This site asks a binder to handle aromatic rings and charges of both signs in a small space. The target, a transglycosylase SLT domain-containing protein from Alphaproteobacteria, presents helices and loops where tyrosines sit among arginines, a lysine and a glutamate. Burying those polar groups costs them their water, so a binder has to offer suitable partners in return.

The binder here is a nanobody, and both chains are numbered sequentially rather than by an antibody scheme. All the structures and binding outcomes below come from a model, and none was measured.

Target: MLLGYAGSERGTLDGLIAHYATQYDVPEHLVRRVIVRESNYNPAARNGPYYGLMQISHATARGMGYRGEPAGLLDAETNLRYAVRYLAGAYMTAGHNDDRAVQFYARGYYYDAKRLGLLEKSGLR

Starting nanobody: QVQLQESGGGSVQAGGSLKLSCAASGRTFSDLYMGWFRQAPGQDREFVATIEPGGGTDYADSVKGRFTISRDNAKNTGYLQMNSLKPEDTAVYYCAASEDRKLFADETISYWGQGTQVTVSS

Computed backbone of the complex, before any changes:
């Protein structure tokens, strides 16, 4: 079923954002906040080891289950699929606080999750 | 391969200051994200501060306003200036570096120093 009149690329991206936010139980507005911060909706963004909409590294994406080549993370859906999973761990570790989740997404949260006993639930183990 | 060596630890009275250094060798430091972590006895390591290759910084709430992280890429060295020290800051301080902005997302891709002891007496 189509969600209204969605012939634009932005309409399709909105659907992908909603899908992965729902799949990983992350507020959609938080996903969008990270996208703005990381790439301003540029799926081709590259900064050092970081790729695409949510600026995830290949190493981090592999930890989230990605098995493709680094450049595949420039595909919008692929990027969201793995980076929203990583954000979900940050959100959980942040106690569902948006500001802290953005901080954790940006700097990493492995030891924060370990101290809280959340490594397995966040997908870091 | 990156090798990290901390220095500048020691003992100081509460209210005092220390500056830690982290000398990097083995590859160019300028491409790396670096951070400081600390571990008190019986505790897991906890985040203290991080600095990006471009100079952006972030701090744990417990040290904001008291600690300052910096880097000198020409010397391949990072620093942690610690002011207004409290007994609660007593810990082994570890320098860490990674190619990944999200430091320690996977422990196997991060480089760690040996640690330097900081002791703050009341």
């Amino acid at each position: 079923m189509l969600l209204g009149y969605a012939g634009s690329e932005r309409g399709t991206l909105d659907g992908l954002i909603a899908h992965y936010a729902t799949q990983y139980d992350v507020p959609e507005h938080l996903v969008r906040r990270v996208i703005v911060r990381e790439s301003n909706y540029n799926p081709a963004a590259r900064n050092g080891p970081y790729y695409g909409l949510m600026q995830i590294s290949h190493a981090t994406a592999r930890g989230m289950g990605y098995r493709g080549e680094p450049a595949g993370l420039l595909d919008a859906e692929t990027n969201l699929r793995y980076a929203v999973r990583y954000l979900a761990g940050a959100y959980m570790t942040a106690g569902h606080n948006d500001d802290r989740a953005v901080q954790f997404y940006a700097r990493g949260y492995y030891y924060d999750a370990k101290r809280l006993g959340l490594l397995e639930k966040s997908g870091l183990r | 391969q990156v090798q990290l060596q901390e220095s500048g630890g020691g003992s100081v009275q509460a209210g005092g200051s220390l500056k830690l250094s982290c000398a990097a060798s083995g590859r160019t430091f300028s491409d790396l994200y670096m951070g400081w972590f600390r571990q008190a006895p019986g505790q897991d390591r906890e985040f203290v501060a991080t600095i990006e290759p471009g100079g952006g910084t972030d701090y744990a709430d417990s040290v904001k306003g008291r600690f300052t992280i910096s880097r000198d890429n020409a010397k391949n060295t990072g620093y942690l200036q610690m002011n207004s020290l409290k007994p609660e800051d007593t810990a082994v301080y570890y320098c860490a570096a990674s190619e990944d902005r999200k430091l320690f997302a996977d422990e196997t891709i991060s480089y760690w120093g040996q640690g330097t002891q900081v002791t703050v007496s009341s």

At the start, the nanobody's CDR3 reaches the target's Glu38, Tyr50, Tyr86 and the stretch from Tyr105 to Tyr111. Its framework also takes part, with Phe37, Arg45 and Trp112 against the target's Tyr111. Each round makes one substitution in the template, meaning the best design so far.

## Round 1: K102R

K102R, in CDR3, is predicted to be neutral. The binder's Lys102 lies against the target's Tyr86, Tyr105 and Arg107, with a backbone hydrogen bond to Tyr50. Arginine gives up that bond, bonds instead to Thr60 and the Tyr105 backbone, and reaches Gly108. Elsewhere, framework Glu46 loses its salt bridge to the target's Arg115. Gains and losses appear to cancel, and the template keeps lysine.

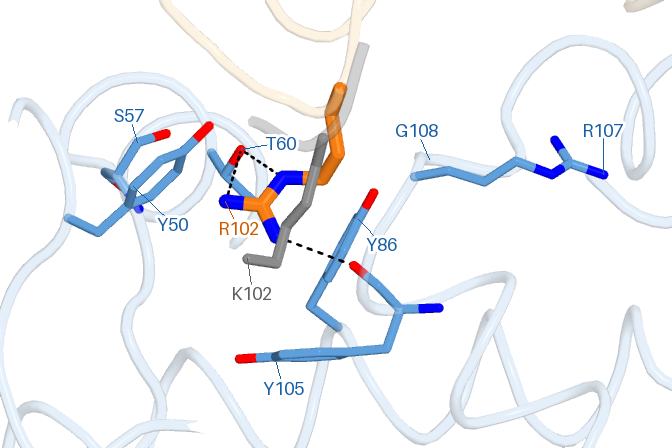
K102R near target Tyr50, Thr60, Tyr86 and Tyr105, with the old side chain gray, the new one orange and target residues blue. Throughout, dashed lines are the polar contacts of just the one model drawn; only those that persist from model to model count as bonds in the text.

## Round 2: D100Q

D100Q is predicted to weaken binding. Asp100, in CDR3, touches and hydrogen-bonds to the target's Tyr50, while the glutamine variant cannot be placed reliably on the target. Glutamine is both longer and uncharged, and either difference could matter. Aspartate stays.

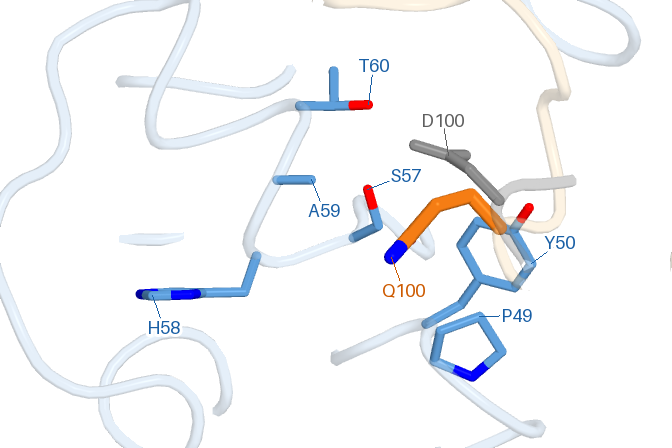
D100Q, with the variant overlaid on the earlier pose, near target Tyr50, Ser57 and Thr60.

## Round 3: Y33K

With Y33K in CDR1, the nanobody is neither more nor less likely to bind, by the model. Tyr33 has no consistent target contact, and lysine only grazes the target's Ala106 and Arg107. A few contacts lapse elsewhere, including the hydrogen bond from the binder's Asp100 to Tyr50. The new positive charge finds no partner and is not adopted.

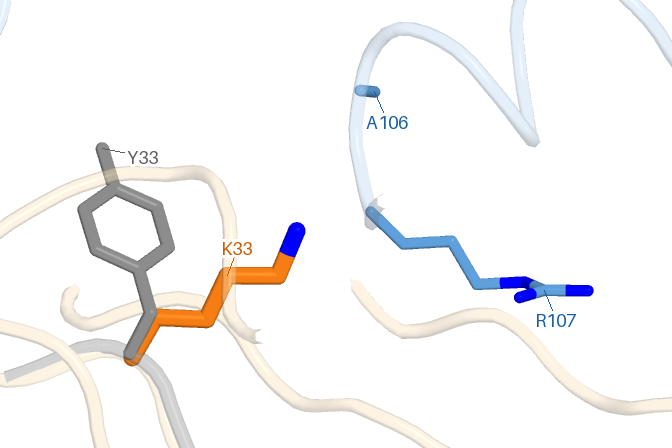
Y33K near target Ala106 and Arg107, with the old binder overlaid on the new pose.

## Round 4: E107H

E107H, in CDR3, is predicted to be harmless. The binder's Glu107 rests against the target's Tyr110 and Tyr111 and hydrogen-bonds to the latter. Histidine leaves both for Gly63, and the backbone bond between binder Leu103 and target Arg107 disappears. These contacts seem replaceable, but the template is unchanged.

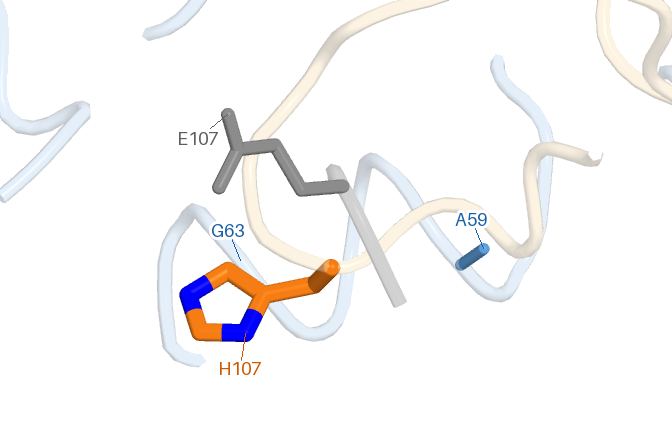
E107H near target Ala59 and Gly63, with the old binder overlaid on the new pose.

## Round 5: L103V

The model predicts no real change in binding for L103V. This CDR3 leucine bonds backbone to backbone with the target's Arg107, whereas valine holds no lasting contact. The binder's Ala105 picks up the target's Tyr110 while several other contacts loosen. A smaller nonpolar side chain is apparently tolerated, and leucine remains.

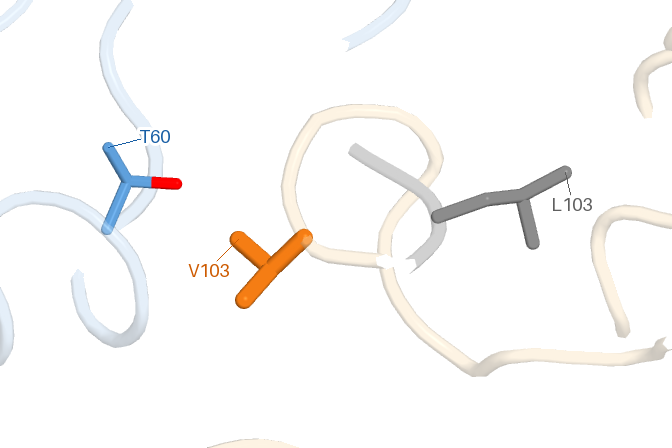
L103V near target Thr60, with the old binder overlaid on the new pose.

## Round 6: E99K

E99K reverses a CDR3 charge and is predicted to be neutral. Both side chains merely brush the target's Pro49 and Tyr50, which probably explains why the sign matters so little. Framework Asp44 loses its salt bridge to the target's Lys114 without evident cost. Glutamate is retained.

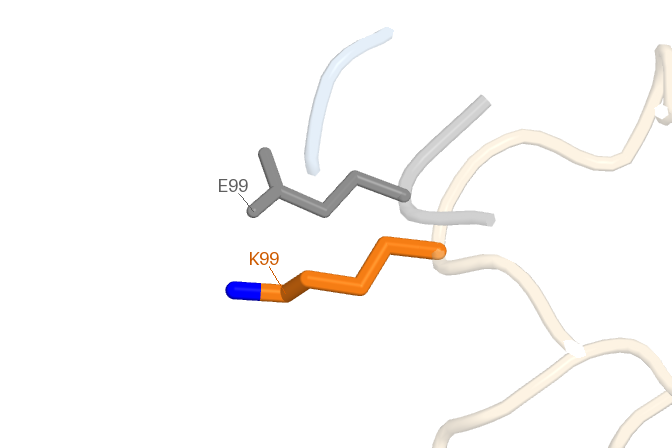
E99K, with no target residue close enough to be drawn.

## Round 7: E107A

E107A is predicted to neither improve nor impair binding. Alanine still touches the target's Tyr110 but lacks the glutamate's contact and hydrogen bond with Tyr111. Together with the histidine result, this suggests that the binder's Glu107 contributes little. The starting design remains the template.

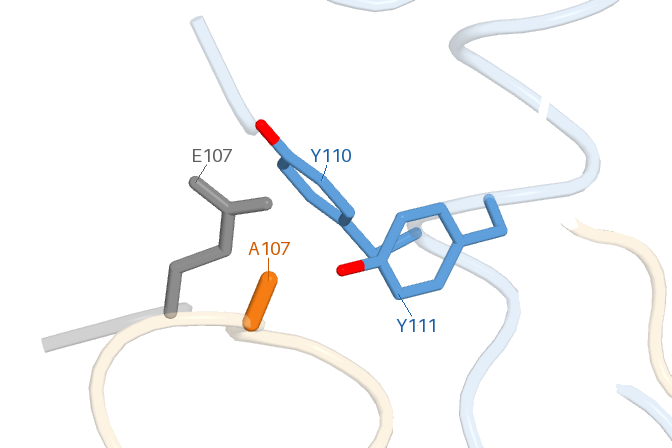
E107A beside target Tyr110 and Tyr111.

## Round 8: A105D

A105D, in CDR3, is predicted to improve binding. Where alanine touches the target's Tyr86, aspartate lies against Tyr110. The binder's Arg101 gains contact with the target's Arg107 and a hydrogen bond to the Ala106 backbone. Meanwhile, binder Leu103 loses its backbone bond to Arg107, and binder Glu107 its bond to Tyr111.

Asp105 forms no salt bridge itself, so the benefit may come from a resettled loop, or from added negative charge near a basic part of the target. A105D joins the template.

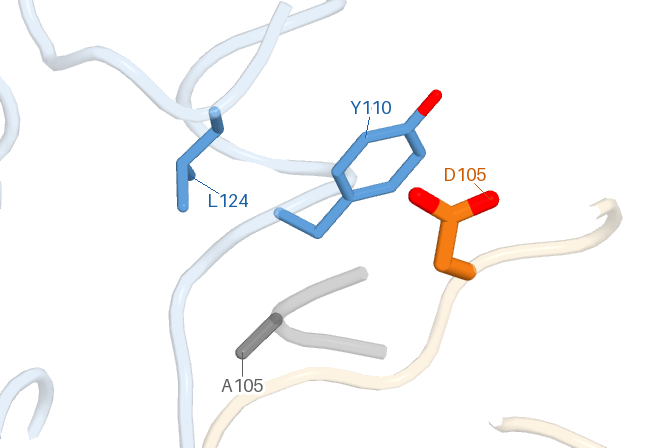
A105D near target Tyr110 and Leu124, with the old binder overlaid on the new pose.

## Round 9: D100N

D100N is predicted to be deleterious. In the updated template, the binder's Asp100 hydrogen-bonds to the target's Tyr50, Ser57 and Thr60. With asparagine, the model finds no dependable binding arrangement. Asparagine is nearly the same size, so the likely issue is the carboxylate, a strong acceptor for hydroxyl groups that both amides lack. Asp100 is kept.

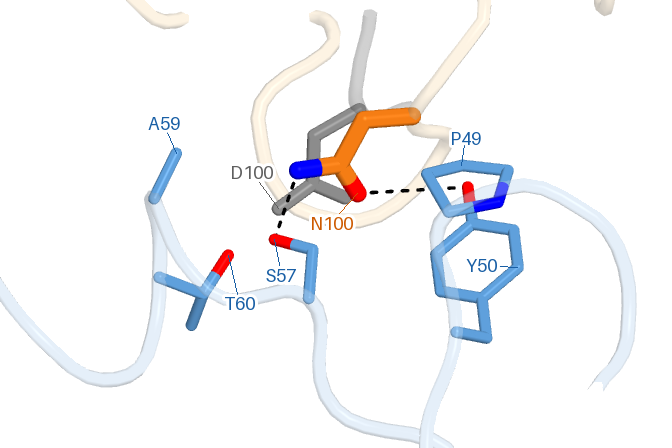
D100N near target Tyr50, Ser57 and Thr60.

## Round 10: F104Y

Adding a hydroxyl in CDR3 through F104Y is predicted to be harmless. Phenylalanine only skims the target's Tyr110 and Tyr111, and tyrosine sits more fully against them. However, binder Asp105 loses Tyr110, and contact with the target's Arg107 passes from binder Arg101 to Lys102. This looks like a redistribution of contacts, and it is not carried forward.

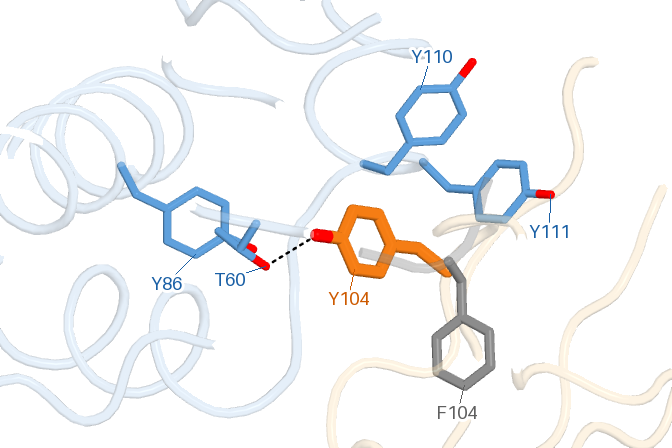
F104Y near target Tyr86, Tyr110 and Tyr111.

## Round 11: Y33D

Y33D makes the nanobody more likely to bind, by the model. In this template Tyr33 leans on the target's Tyr50, which aspartate hardly reaches. The gains lie elsewhere: CDR2 Asp58 and the Tyr59 backbone hydrogen-bond to the target's Gln103, and CDR3 Asp106 to Tyr110.

Losing the ring may let the nanobody seat differently. Lysine also removed it without benefit, though on an earlier template, so short length or negative charge may matter too. Y33D enters the template.

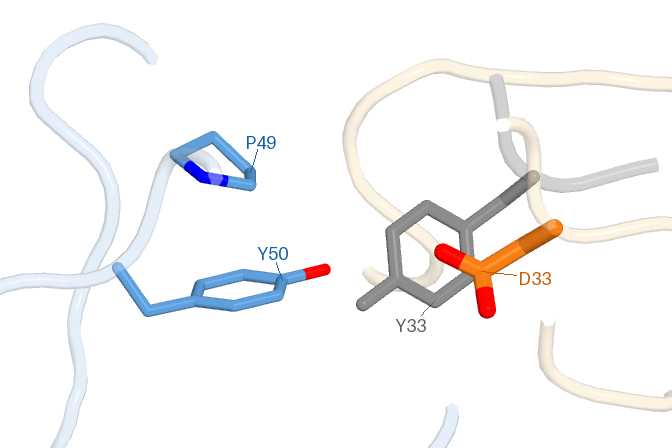
Y33D near target Pro49 and Tyr50.

## Round 12: K102R

K102R, now alongside Asp33 and Asp105, is predicted to strengthen binding greatly. The binder's Lys102 simply rests against the target's Tyr86 and Tyr105. Arginine keeps those contacts, adds Gly108, forms a salt bridge with Glu38 and hydrogen-bonds to the backbones of Gln55 and Tyr105. Binder Arg101 also gains a bridge to Glu38, although it and Asp100 lose side-chain hydrogen bonds to Tyr50.

A flat guanidinium can donate hydrogen bonds in several directions while lying against aromatic rings, which suits this pocket. The same substitution was predicted to be neutral in round 1, where it made no bridge to Glu38, so the acquired aspartates probably help position the loop. Arg102 is carried forward.

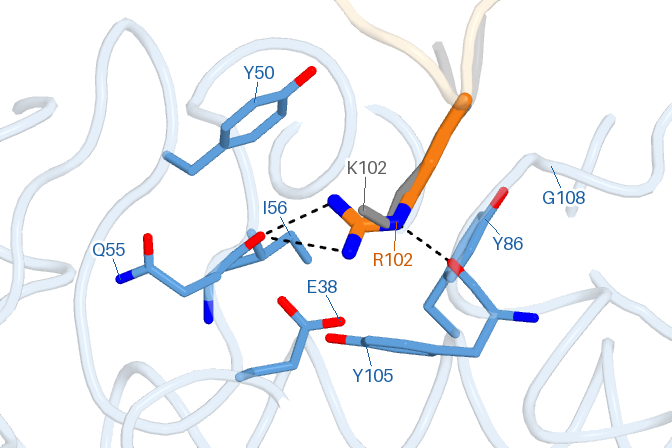
K102R among target Glu38, Gln55, Tyr86, Tyr105 and Gly108.

## Round 13: L103K

L103K is predicted to be very harmful. The binder's Leu103 now sits against the target's Ala59, and lysine abandons it for a glancing contact with Thr60. Since valine was tolerated earlier, the trouble may be an unpaired charge in a spot suited to a nonpolar group. Leucine stays.

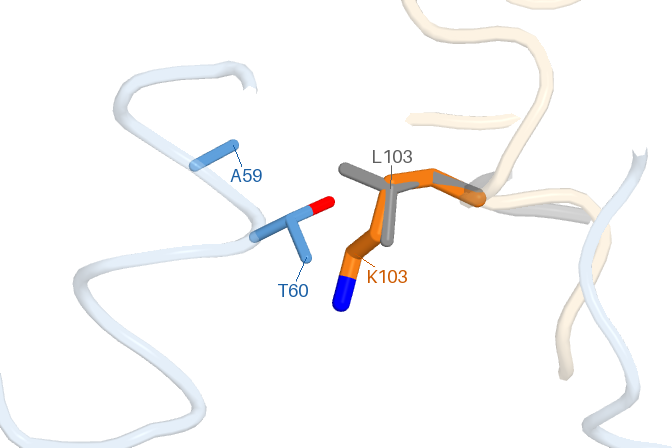
L103K beside target Ala59 and Thr60.

## Round 14: D100N

On the current template, D100N is predicted to impair binding severely. The binder's Asp100 bonds to the target's Ser57 and Thr60, and the asparagine variant again has no trustworthy placement. The aspartate no longer touches Tyr50, which points to these small hydroxyl side chains as its important partners here. The template is unchanged.

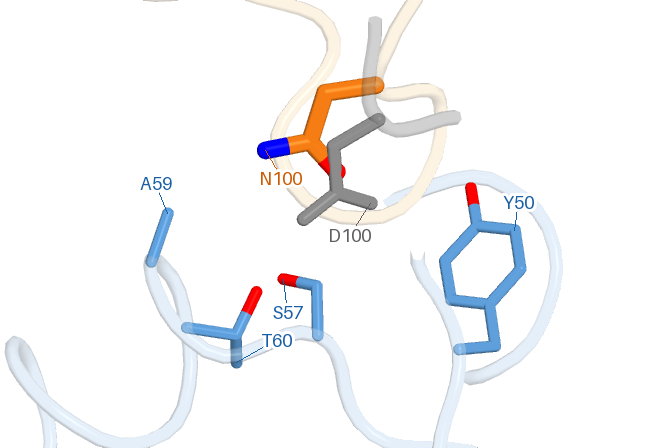
D100N near target Tyr50, Ser57, Ala59 and Thr60.

## Round 15: R101Y

R101Y leaves the nanobody far less likely to bind, by the model. CDR3 Arg101 forms a salt bridge with the target's Glu38, bonds to the Ala106 backbone, and holds Tyr50 through its side chain and backbone. Tyrosine keeps no stable contact at all. Binder Arg102 takes up Tyr50 and Ala106 while losing Gly108, but apparently cannot do the work of both arginines. Arg101 is retained.

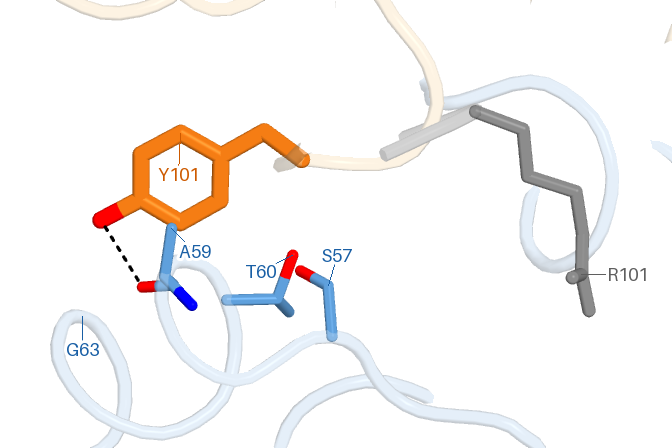
R101Y near target Ser57, Ala59, Thr60 and Gly63, with the old binder overlaid on the new pose.

## Round 16: D106E

D106E lengthens a CDR3 side chain by one carbon and is predicted to be strongly deleterious. Asp106 lies against the target's Tyr110 and Tyr111, hydrogen-bonds to both, and forms a salt bridge with Lys114. Glutamate preserves the bridge and touches Tyr111, but loses Tyr110 and the hydrogen bonds. With charge conserved, the placement of the carboxylate seems decisive. Aspartate stays.

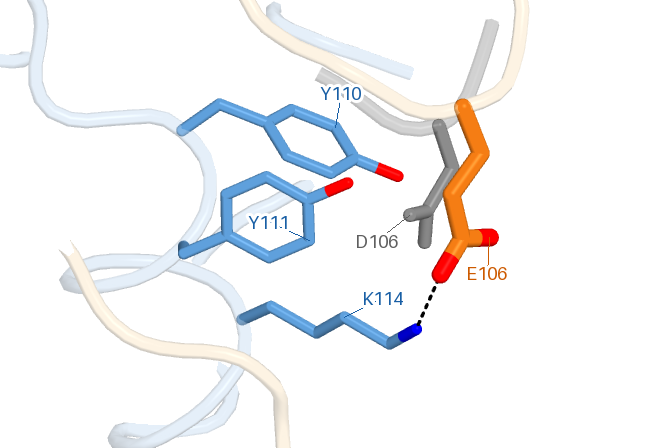
D106E beside target Tyr110, Tyr111 and Lys114.

## Round 17: Y59Q

Y59Q, in CDR2, is predicted to weaken binding sharply. Either residue makes the same backbone hydrogen bond to the target's Gln103, and binder Asp33 even gains a bond to Tyr50. The contacts do not explain this result, though the ring might support CDR2 within the nanobody. Tyrosine is kept.

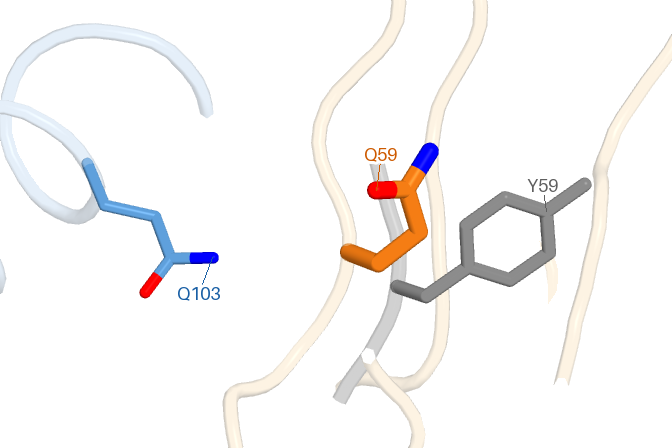
Y59Q beside target Gln103.

## Round 18: R101H

R101H is predicted to be highly harmful. Histidine touches the target's Tyr50 and Arg107 and hydrogen-bonds to Tyr50 and the Ala106 backbone, but lacks arginine's salt bridge to Glu38. Binder Arg102 again picks up Tyr50 and Ala106. Both replacements at position 101 lose the bridge, suggesting that it needs a long, reliably positive side chain. Arginine remains.

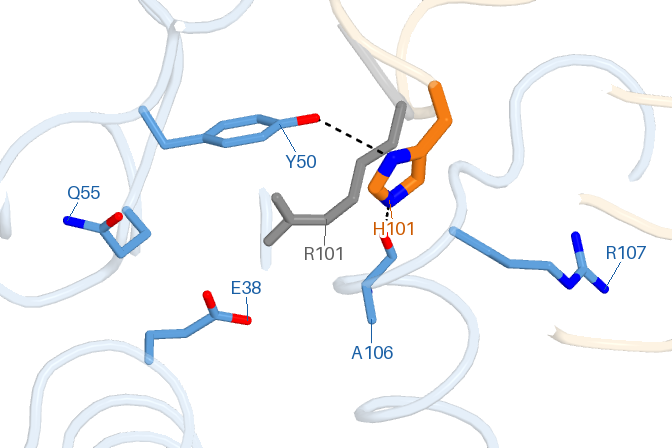
R101H near target Glu38, Tyr50, Ala106 and Arg107.

## What this target wants

The best design overall is the round 12 template, carrying Y33D, K102R and A105D. It is predicted to bind far more strongly than the start, with a confidently modelled interface.

Final nanobody: QVQLQESGGGSVQAGGSLKLSCAASGRTFSDLDMGWFRQAPGQDREFVATIEPGGGTDYADSVKGRFTISRDNAKNTGYLQMNSLKPEDTAVYYCAASEDRRLFDDETISYWGQGTQVTVSS

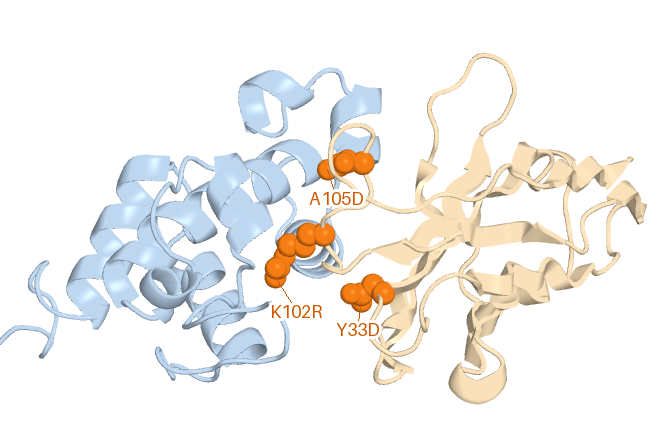
The final complex, with the target pale blue, the binder pale orange and side chains that differ from the start as orange spheres.

The predictions favor a CDR3 with precisely placed charges. Binder Arg101 and Arg102 share the target's Glu38 and bond to nearby backbone. On either side, Asp100 meets the target's Ser57 and Thr60, and Asp106 fits Tyr110, Tyr111 and Lys114. The model also favors aspartate at binder positions 33 and 105, probably for indirect reasons, a nonpolar residue at 103, and tyrosine at 59.

Around that core, CDR2 holds the target's Gln103, while framework Phe37, Arg45 and Trp112 cover Tyr111, although these framework residues were never varied. Binder positions 99, 104 and 107 tolerated the changes tried on earlier templates.

The predictions argue against amides at 100, tyrosine or histidine at 101, lysine at 103, glutamate at 106 and glutamine at 59. Keeping only the size or only the charge of a key aspartate is not enough in the model, and the predicted value of Arg102 depends on the rest of the nanobody.